Biochemist: Which two sequences are we starting from?

The target, a PilZ domain-containing protein from Acidobacteriaceae: MQKFEYRSPRFPVDLPVHLTVQSATVTGRCREISKEGMKLELPKPMAAGSRGTVSMIYQDQTLEVSVRVAHAGNMHGLKFLYESDKERLAVARLVSALATPQNRLGPVLLS

The starting nanobody, numbered sequentially along its chain: DVQLVESGGGLVQPGGSLRLSCAASESNFSRYAMAWYRQGPGEQRELVAVIFSSGLIHYADSVKGRFTISRDNAKNMVYLLMSNLRPEDTAVYYCNRNSGDPWGQGTQVTVSS

The predicted pose of the binder on its target:
């Protein structure tokens, strides 16, 4: 029997992001985001299993959320840990803003 | 539930300064990003500044170089120092941890000659 897993919608983005692990912060780019997590380009590799906090902004929506590095490589896959209802709500609001087709200049303005 | 109380607003002439304060009722304030928003007459609420738990800061383009956000985690306080105020800065100013928290009553800032 094939394993079949439904995944939440994934949004390609190009947004600056800060990842803080053990009080050290690196700046990278978020390339994809969903309700489950994100894909980051980071300047240095991070070990899978590392825990930290991601900070970013999109259209006045602030996001600060606990994460775990699920996959390491050229593109890091991070999973949201959802340690509070505030984190769930923040992600939900950001994802909802990304799903709304309300760009006066179109999708290429997202940077 | 966290209660956030804004204060320090008032009437000021263009070019003047004000310092807004945001007091939190919860002691573990340092774990959260804190932001200032504003809403002018007939306008949508907009982000002014955010200070993340890491200490990283972001400003809206309209206030860069004029406003300074800071926090005092020992006192559970967030501040917005507003300098060189302009009439277009007239708004009710709110502090909030995230756009999902209930909004407080805010503090009115009026810049008028």
């Amino acid at each position: 029997m094939q394993k079949f897993e439904y995944r939440s919608p994934r949004f390609p983005v190009d947004l600056p992001v800060h990842l803080t692990v053990q009080s050290a912060t690196v700046t990278g780019r978020c390339r994809e985001i969903s309700k489950e997590g994100m894909k980051l380009e980071l300047p240095k590799p991070m070990a899978a299993g590392s825990r930290g906090t991601v900070s970013m902004i999109y259209q006045d929506q602030t996001l600060e959320v606990s994460v775990r590095v699920a996959h390491a490589g050229n593109m890091h896959g991070l999973k949201f840990l959802y340690e509070s209802d505030k984190e769930r709500l923040a992600v939900a609001r950001l994802v909802s803003a990304l799903a709304t087709p309300q760009n006066r200049l179109g999708p290429v303005l997202l940077s | 539930d966290v209660q956030l109380v804004e204060s320090g607003g008032g009437l000021v002439q263009p070019g003047g300064s004000l310092r807004l304060s945001c007091a939190a009722s919860e002691s573990n304030f340092s774990r959260y990003a804190m932001a200032w928003y504003r809403q002018g007459p007939g306008e949508q609420r907009e982000l002014v500044a955010v200070i993340f738990s890491s200490g990283l800061i972001h400003y809206a383009d309209s206030v860069k170089g004029r406003f300074t956000i800071s926090r005092d985690n020992a006192k559970n306080m967030v501040y917005l120092l507003m300098s060189n105020l302009r009439p277009e800065d007239t708004a009710v100013y709110y502090c909030n941890r995230n756009s999902g928290d209930p909004w407080g009553q805010g503090t009115q800032v009026t810049v008028s000659s």

Structural biologist: The site centers on the target's strand residues S55 to I57 and Q61 to E64 and the loop between them, with H18 and the helical K86 and R93 nearby. All structures and binding outcomes here are computed estimates, and none has been measured.

Biochemist: Each round changes the best design so far. What does G100F do in CDR3?

Structural biologist: Predicted affinity is about the same, so it is not kept. Glycine only grazes the target's K86, L89 and R93, whereas phenylalanine rests against L89, A90 and R93, and the binder's L56 reaches the target's T25. The added contact brings no clear benefit.

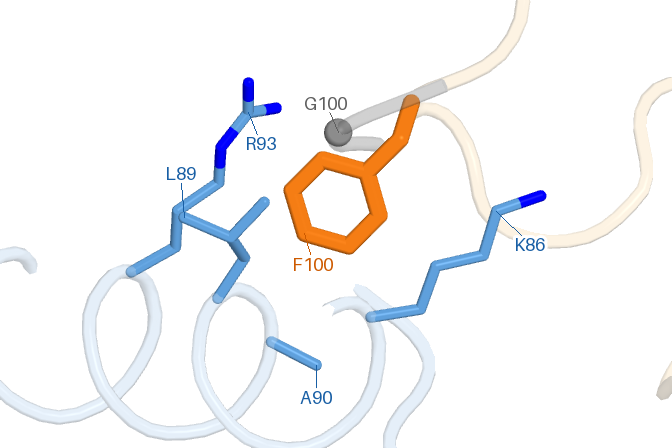
G100F with target K86, L89, A90 and R93; the old side chain is gray, the new one orange and the target blue. Throughout, dashed lines are the polar contacts of just the one model drawn; the text goes by what most predictions agree on, which may be fewer bonds.

Biochemist: And H58V, in CDR2?

Structural biologist: It is an equally good predicted binder, and H58 stays. Both side chains lie against the target's I57, so that contact seems not to need a ring.

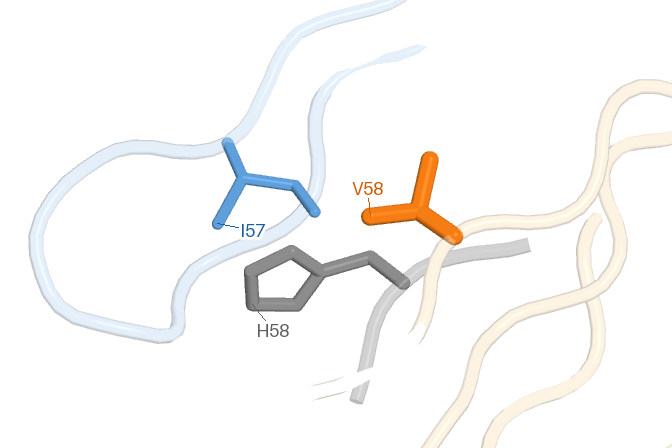
H58V beside target I57.

Biochemist: What about D101G, in CDR3?

Structural biologist: That is predicted to destabilize the complex, and is dropped. Aspartate forms a salt bridge with the target's K86, perhaps offsetting the binder's nearby R97. Glycine cannot do this, and the variant has no reliable modelled placement.

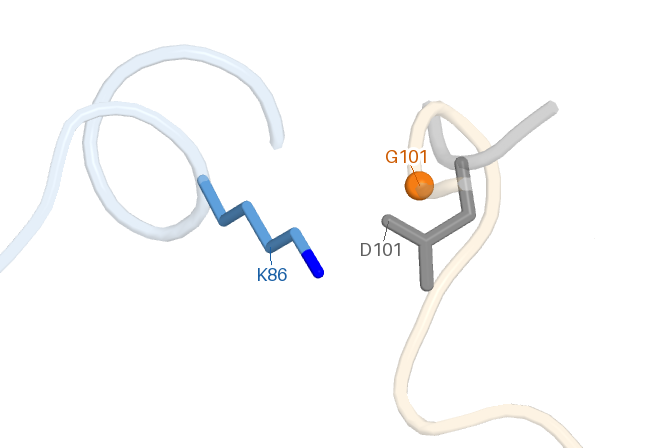
D101G beside target K86.

Biochemist: How does R31S fare in CDR1?

Structural biologist: Predicted affinity holds steady, so R31 remains. Either residue only brushes the target's E64, which suggests there is little to lose here.

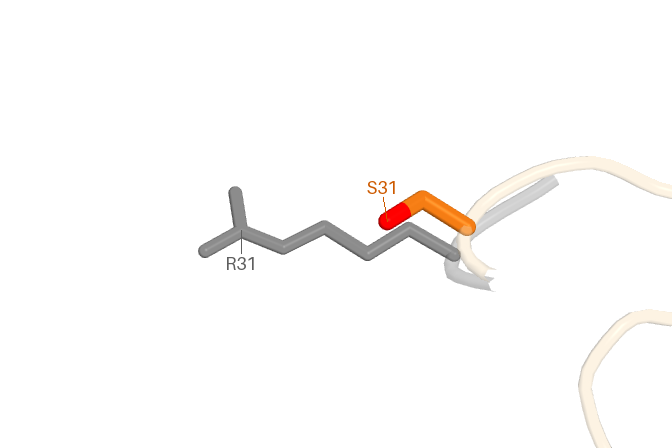
R31S, with no target residue close enough to draw.

Biochemist: And F52M, in CDR2?

Structural biologist: Predicted affinity falls sharply, and the change is discarded. Phenylalanine lies across the target's S55, I57 and E64. With methionine the binding arrangement becomes uncertain, perhaps because a flexible chain covers this strand surface less well than a flat ring.

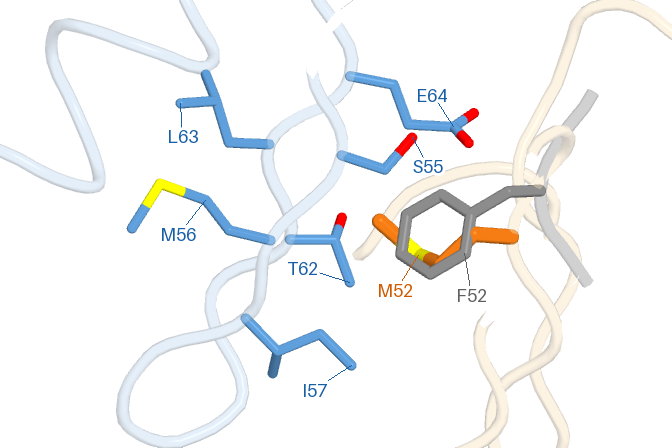
F52M with target S55 to I57 and T62 to E64.

Biochemist: What happens with Y32K, in CDR1?

Structural biologist: It is expected to enhance affinity, and becomes the best design so far. Tyrosine skims the target's E64, and lysine skims both E64 and E87. A positive charge near these glutamates may help, but such faint contacts do not settle the reason.

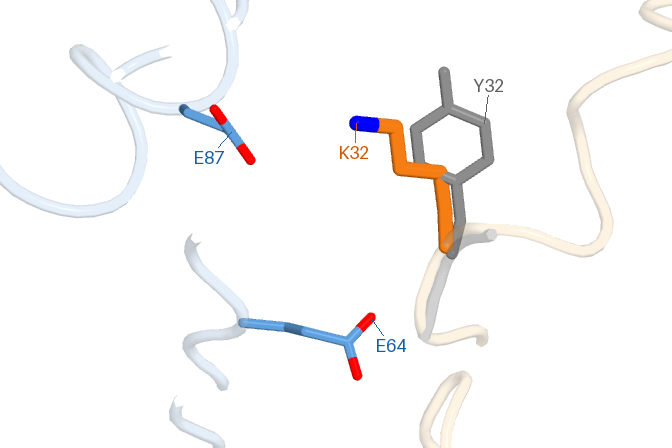
Y32K with target E64 and E87.

Biochemist: With K32 in place, what does F52L do?

Structural biologist: It gives a far poorer predicted binder, so F52 stays. Leucine is hydrophobic but smaller and branched, and probably cannot reproduce the ring's fit against the target's S55, I57 and E64. No dependable pose emerges.

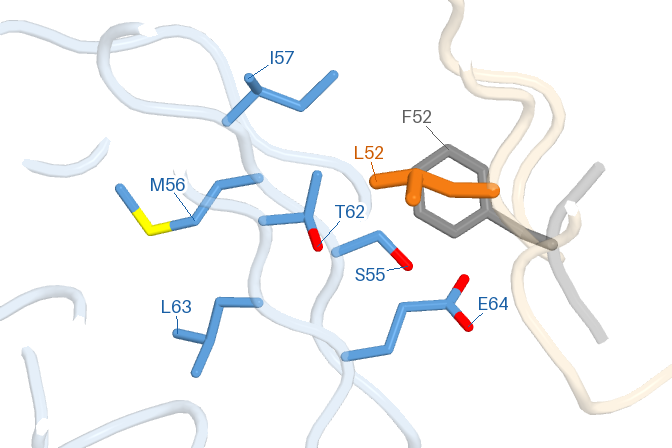
F52L with target S55 to I57 and T62 to E64.

Biochemist: And L56N, further along CDR2?

Structural biologist: Predicted affinity is lower, and leucine is retained. It sits against the target's H18, whereas asparagine makes only glancing contact with H18 and T25. The polar amide probably gives up useful nonpolar contact with the histidine ring.

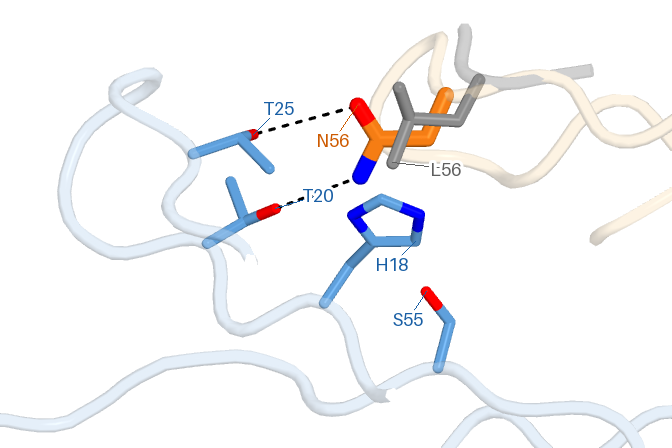
L56N with target H18, T20, T25 and S55.

Biochemist: What about S53I and S54K together, in the same loop?

Structural biologist: The pair is predicted to destabilize the complex severely, and neither is kept. S53 hydrogen-bonds to the target's E64 through both backbone and side chain, while S54 just brushes T20, T25 and E64. Losing the S53 hydroxyl is a plausible cause, but the variant cannot be placed reliably and neither change is isolated.

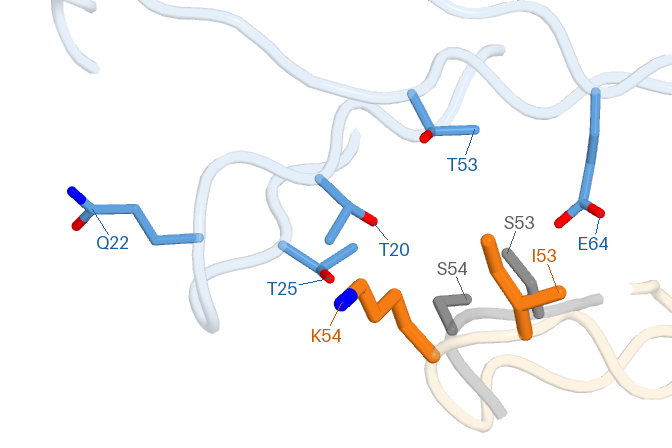
S53I and S54K with target T20, Q22, T25, T53 and E64.

Biochemist: How does F52R do?

Structural biologist: Predicted affinity is much lower, so it is set aside. Arginine could in principle pair with the target's E64, but no convincing pose results. Charge apparently cannot replace the ring's packing on S55, I57 and E64.

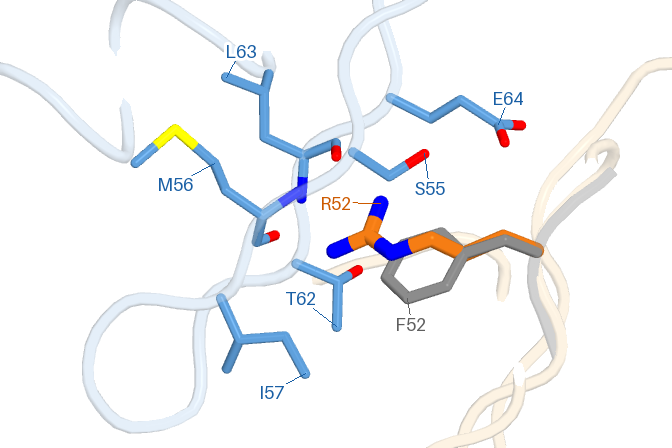
F52R laid onto the earlier design's pose, with target S55 to I57 and T62 to E64.

Biochemist: And N98D, in CDR3?

Structural biologist: It is expected to reduce affinity greatly, and N98 stays. Asparagine hydrogen-bonds to both the backbone and side chain of the target's T62. Aspartate has nearly the same shape, but its side chain is charged and cannot donate a hydrogen bond, which may be why the pose becomes uncertain.

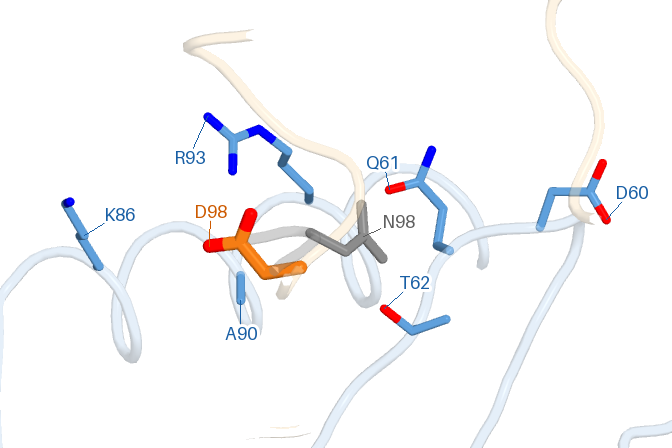
N98D with target D60, Q61, T62, K86, A90 and R93.

Biochemist: What comes of combining F52Y and G100N?

Structural biologist: Predicted affinity falls steeply, so both are dropped. Beforehand, F52 covers the target's S55, I57 and E64, and G100 grazes R93; afterward there is no trustworthy placement. Tyrosine's hydroxyl may fit poorly, but the asparagine could also be responsible.

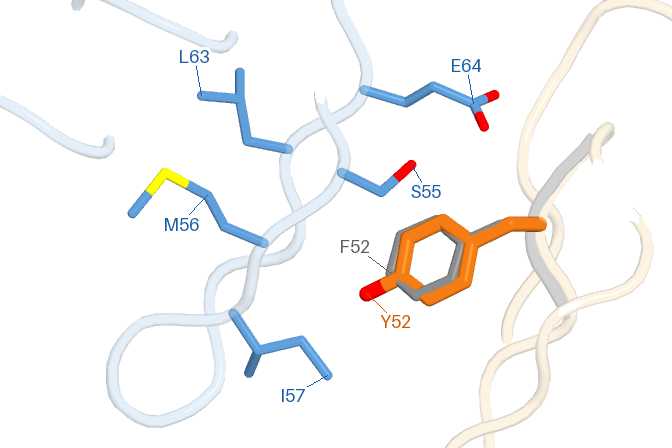
F52Y laid onto the earlier design's pose, with target S55 to I57, L63 and E64.

Biochemist: Back in CDR1, what about R31N?

Structural biologist: Predicted affinity is essentially unchanged, and R31 stays. Like arginine and serine, asparagine hardly meets the target's E64, so the position looks tolerant.

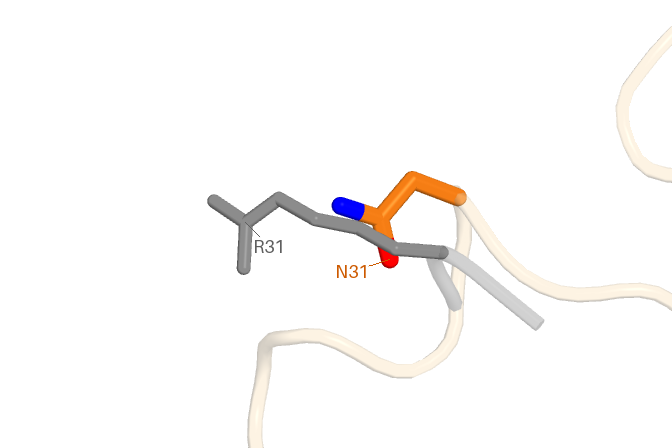
R31N, with no target residue near enough to show.

Biochemist: And L56T?

Structural biologist: That is a much poorer predicted binder, and is not carried forward. The pose is uncertain, but threonine, like asparagine, is smaller and more polar than leucine and may cover the target's H18 poorly. The contacts do not explain why it fares worse than asparagine.

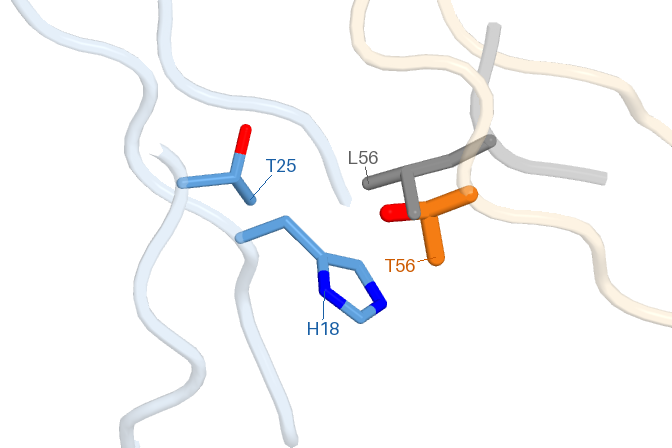
L56T with target H18 and T25.

Biochemist: What does F52M do now that K32 is present?

Structural biologist: Predicted affinity again falls a long way, and F52 remains. The ring's contacts with the target's S55, I57 and E64 give way to an ill-defined pose, so K32 does not appear to compensate.

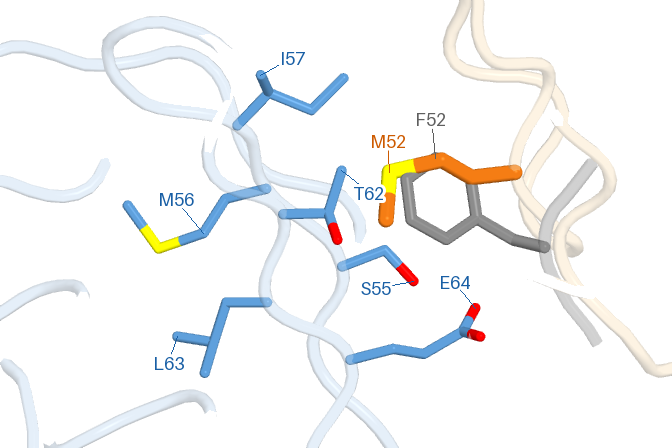
F52M in the K32 design, with target S55 to I57 and T62 to E64.

Biochemist: How about A33L in CDR1 together with G100F?

Structural biologist: They are predicted to stabilize the complex, making this the best design so far. Leucine keeps alanine's packing and backbone hydrogen bond with the target's E64, and also reaches T62. F100 settles against L89, A90 and R93, where glycine only grazed R93, and the binder's V50 gains contact with I57. G100F alone made no clear difference earlier, which hints at a role for leucine, but that design lacked K32 and A33L is never tried alone.

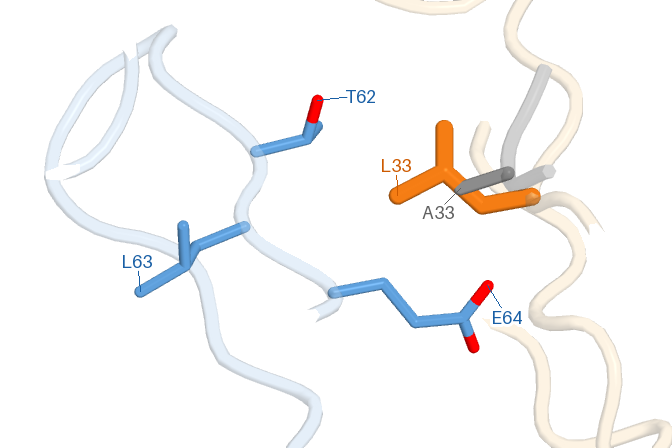
A33L with target T62, L63 and E64.

Biochemist: And F52L on this design?

Structural biologist: It is expected to reduce affinity sharply, so phenylalanine stays. Again no reliable pose forms, suggesting that the added packing elsewhere cannot replace the ring on the target's S55, I57 and E64.

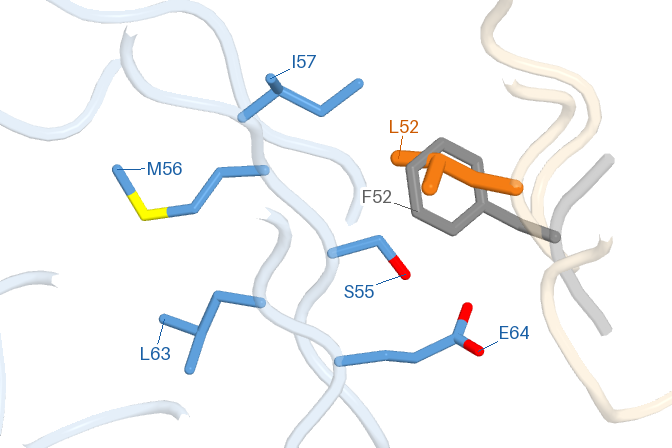
F52L in the updated design, with target S55 to I57, L63 and E64.

Biochemist: What does S99K do in CDR3?

Structural biologist: Predicted affinity rises, and the change is kept. Serine has no consistent target contact, whereas lysine hydrogen-bonds to the backbone of the target's Q59 and lies along D60 and Q61. Its length and positive charge plausibly suit this acidic loop. The binder's Y37 and N98 also gain hydrogen bonds to the backbones of D60 and T62, respectively, and L33 reaches L63, although F100 leaves L89 and A90.

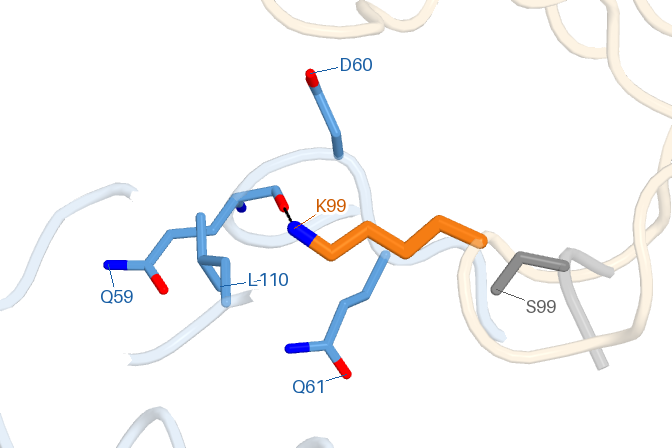
S99K with target Q59, D60, Q61 and L110.

Biochemist: Which design is best overall?

Structural biologist: The one carrying Y32K, A33L, S99K and G100F. Its predicted affinity is far higher than the starting design's, and its interface is modelled with confidence.

Its sequence is: DVQLVESGGGLVQPGGSLRLSCAASESNFSRKLMAWYRQGPGEQRELVAVIFSSGLIHYADSVKGRFTISRDNAKNMVYLLMSNLRPEDTAVYYCNRNKFDPWGQGTQVTVSS

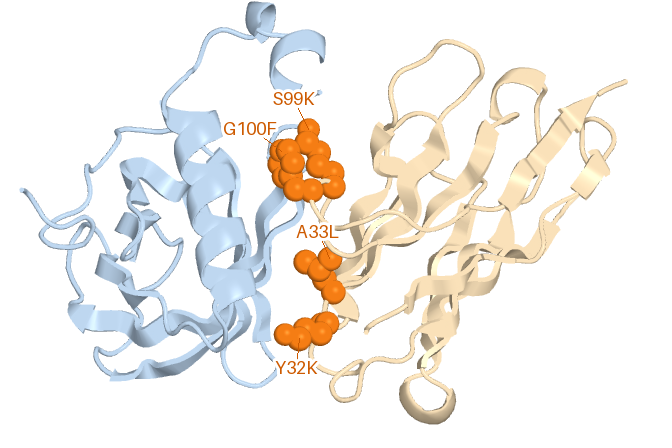
The final complex, with the target pale blue, the binder pale orange and the changed side chains as orange spheres.

Biochemist: So what does this target want from a binder?

Structural biologist: The predictions favor nonpolar cover for the target's strands: phenylalanine at binder position 52 over S55, I57 and E64, and leucine at 56 against H18. L47 and V50 add packing on I57 and T62. L33 along T62 to E64 and F100 against Q61 and R93 are favored as a pair.

Around that core, they favor hydrogen-bonding partners, with S53 for the target's E64 and N98 for T62, and lysines at 32 and 99 near acidic residues. Positions 31 and 58 tolerate the substitutions tried, though R31 pairs with the target's E83 in the final model.

The predictions argue against replacing F52, putting small polar residues at 56, placing aspartate at 98, or combining isoleucine at 53 with lysine at 54. They also disfavor glycine at 101, although the D101 salt bridge to the target's K86 is not a steady feature of the final model.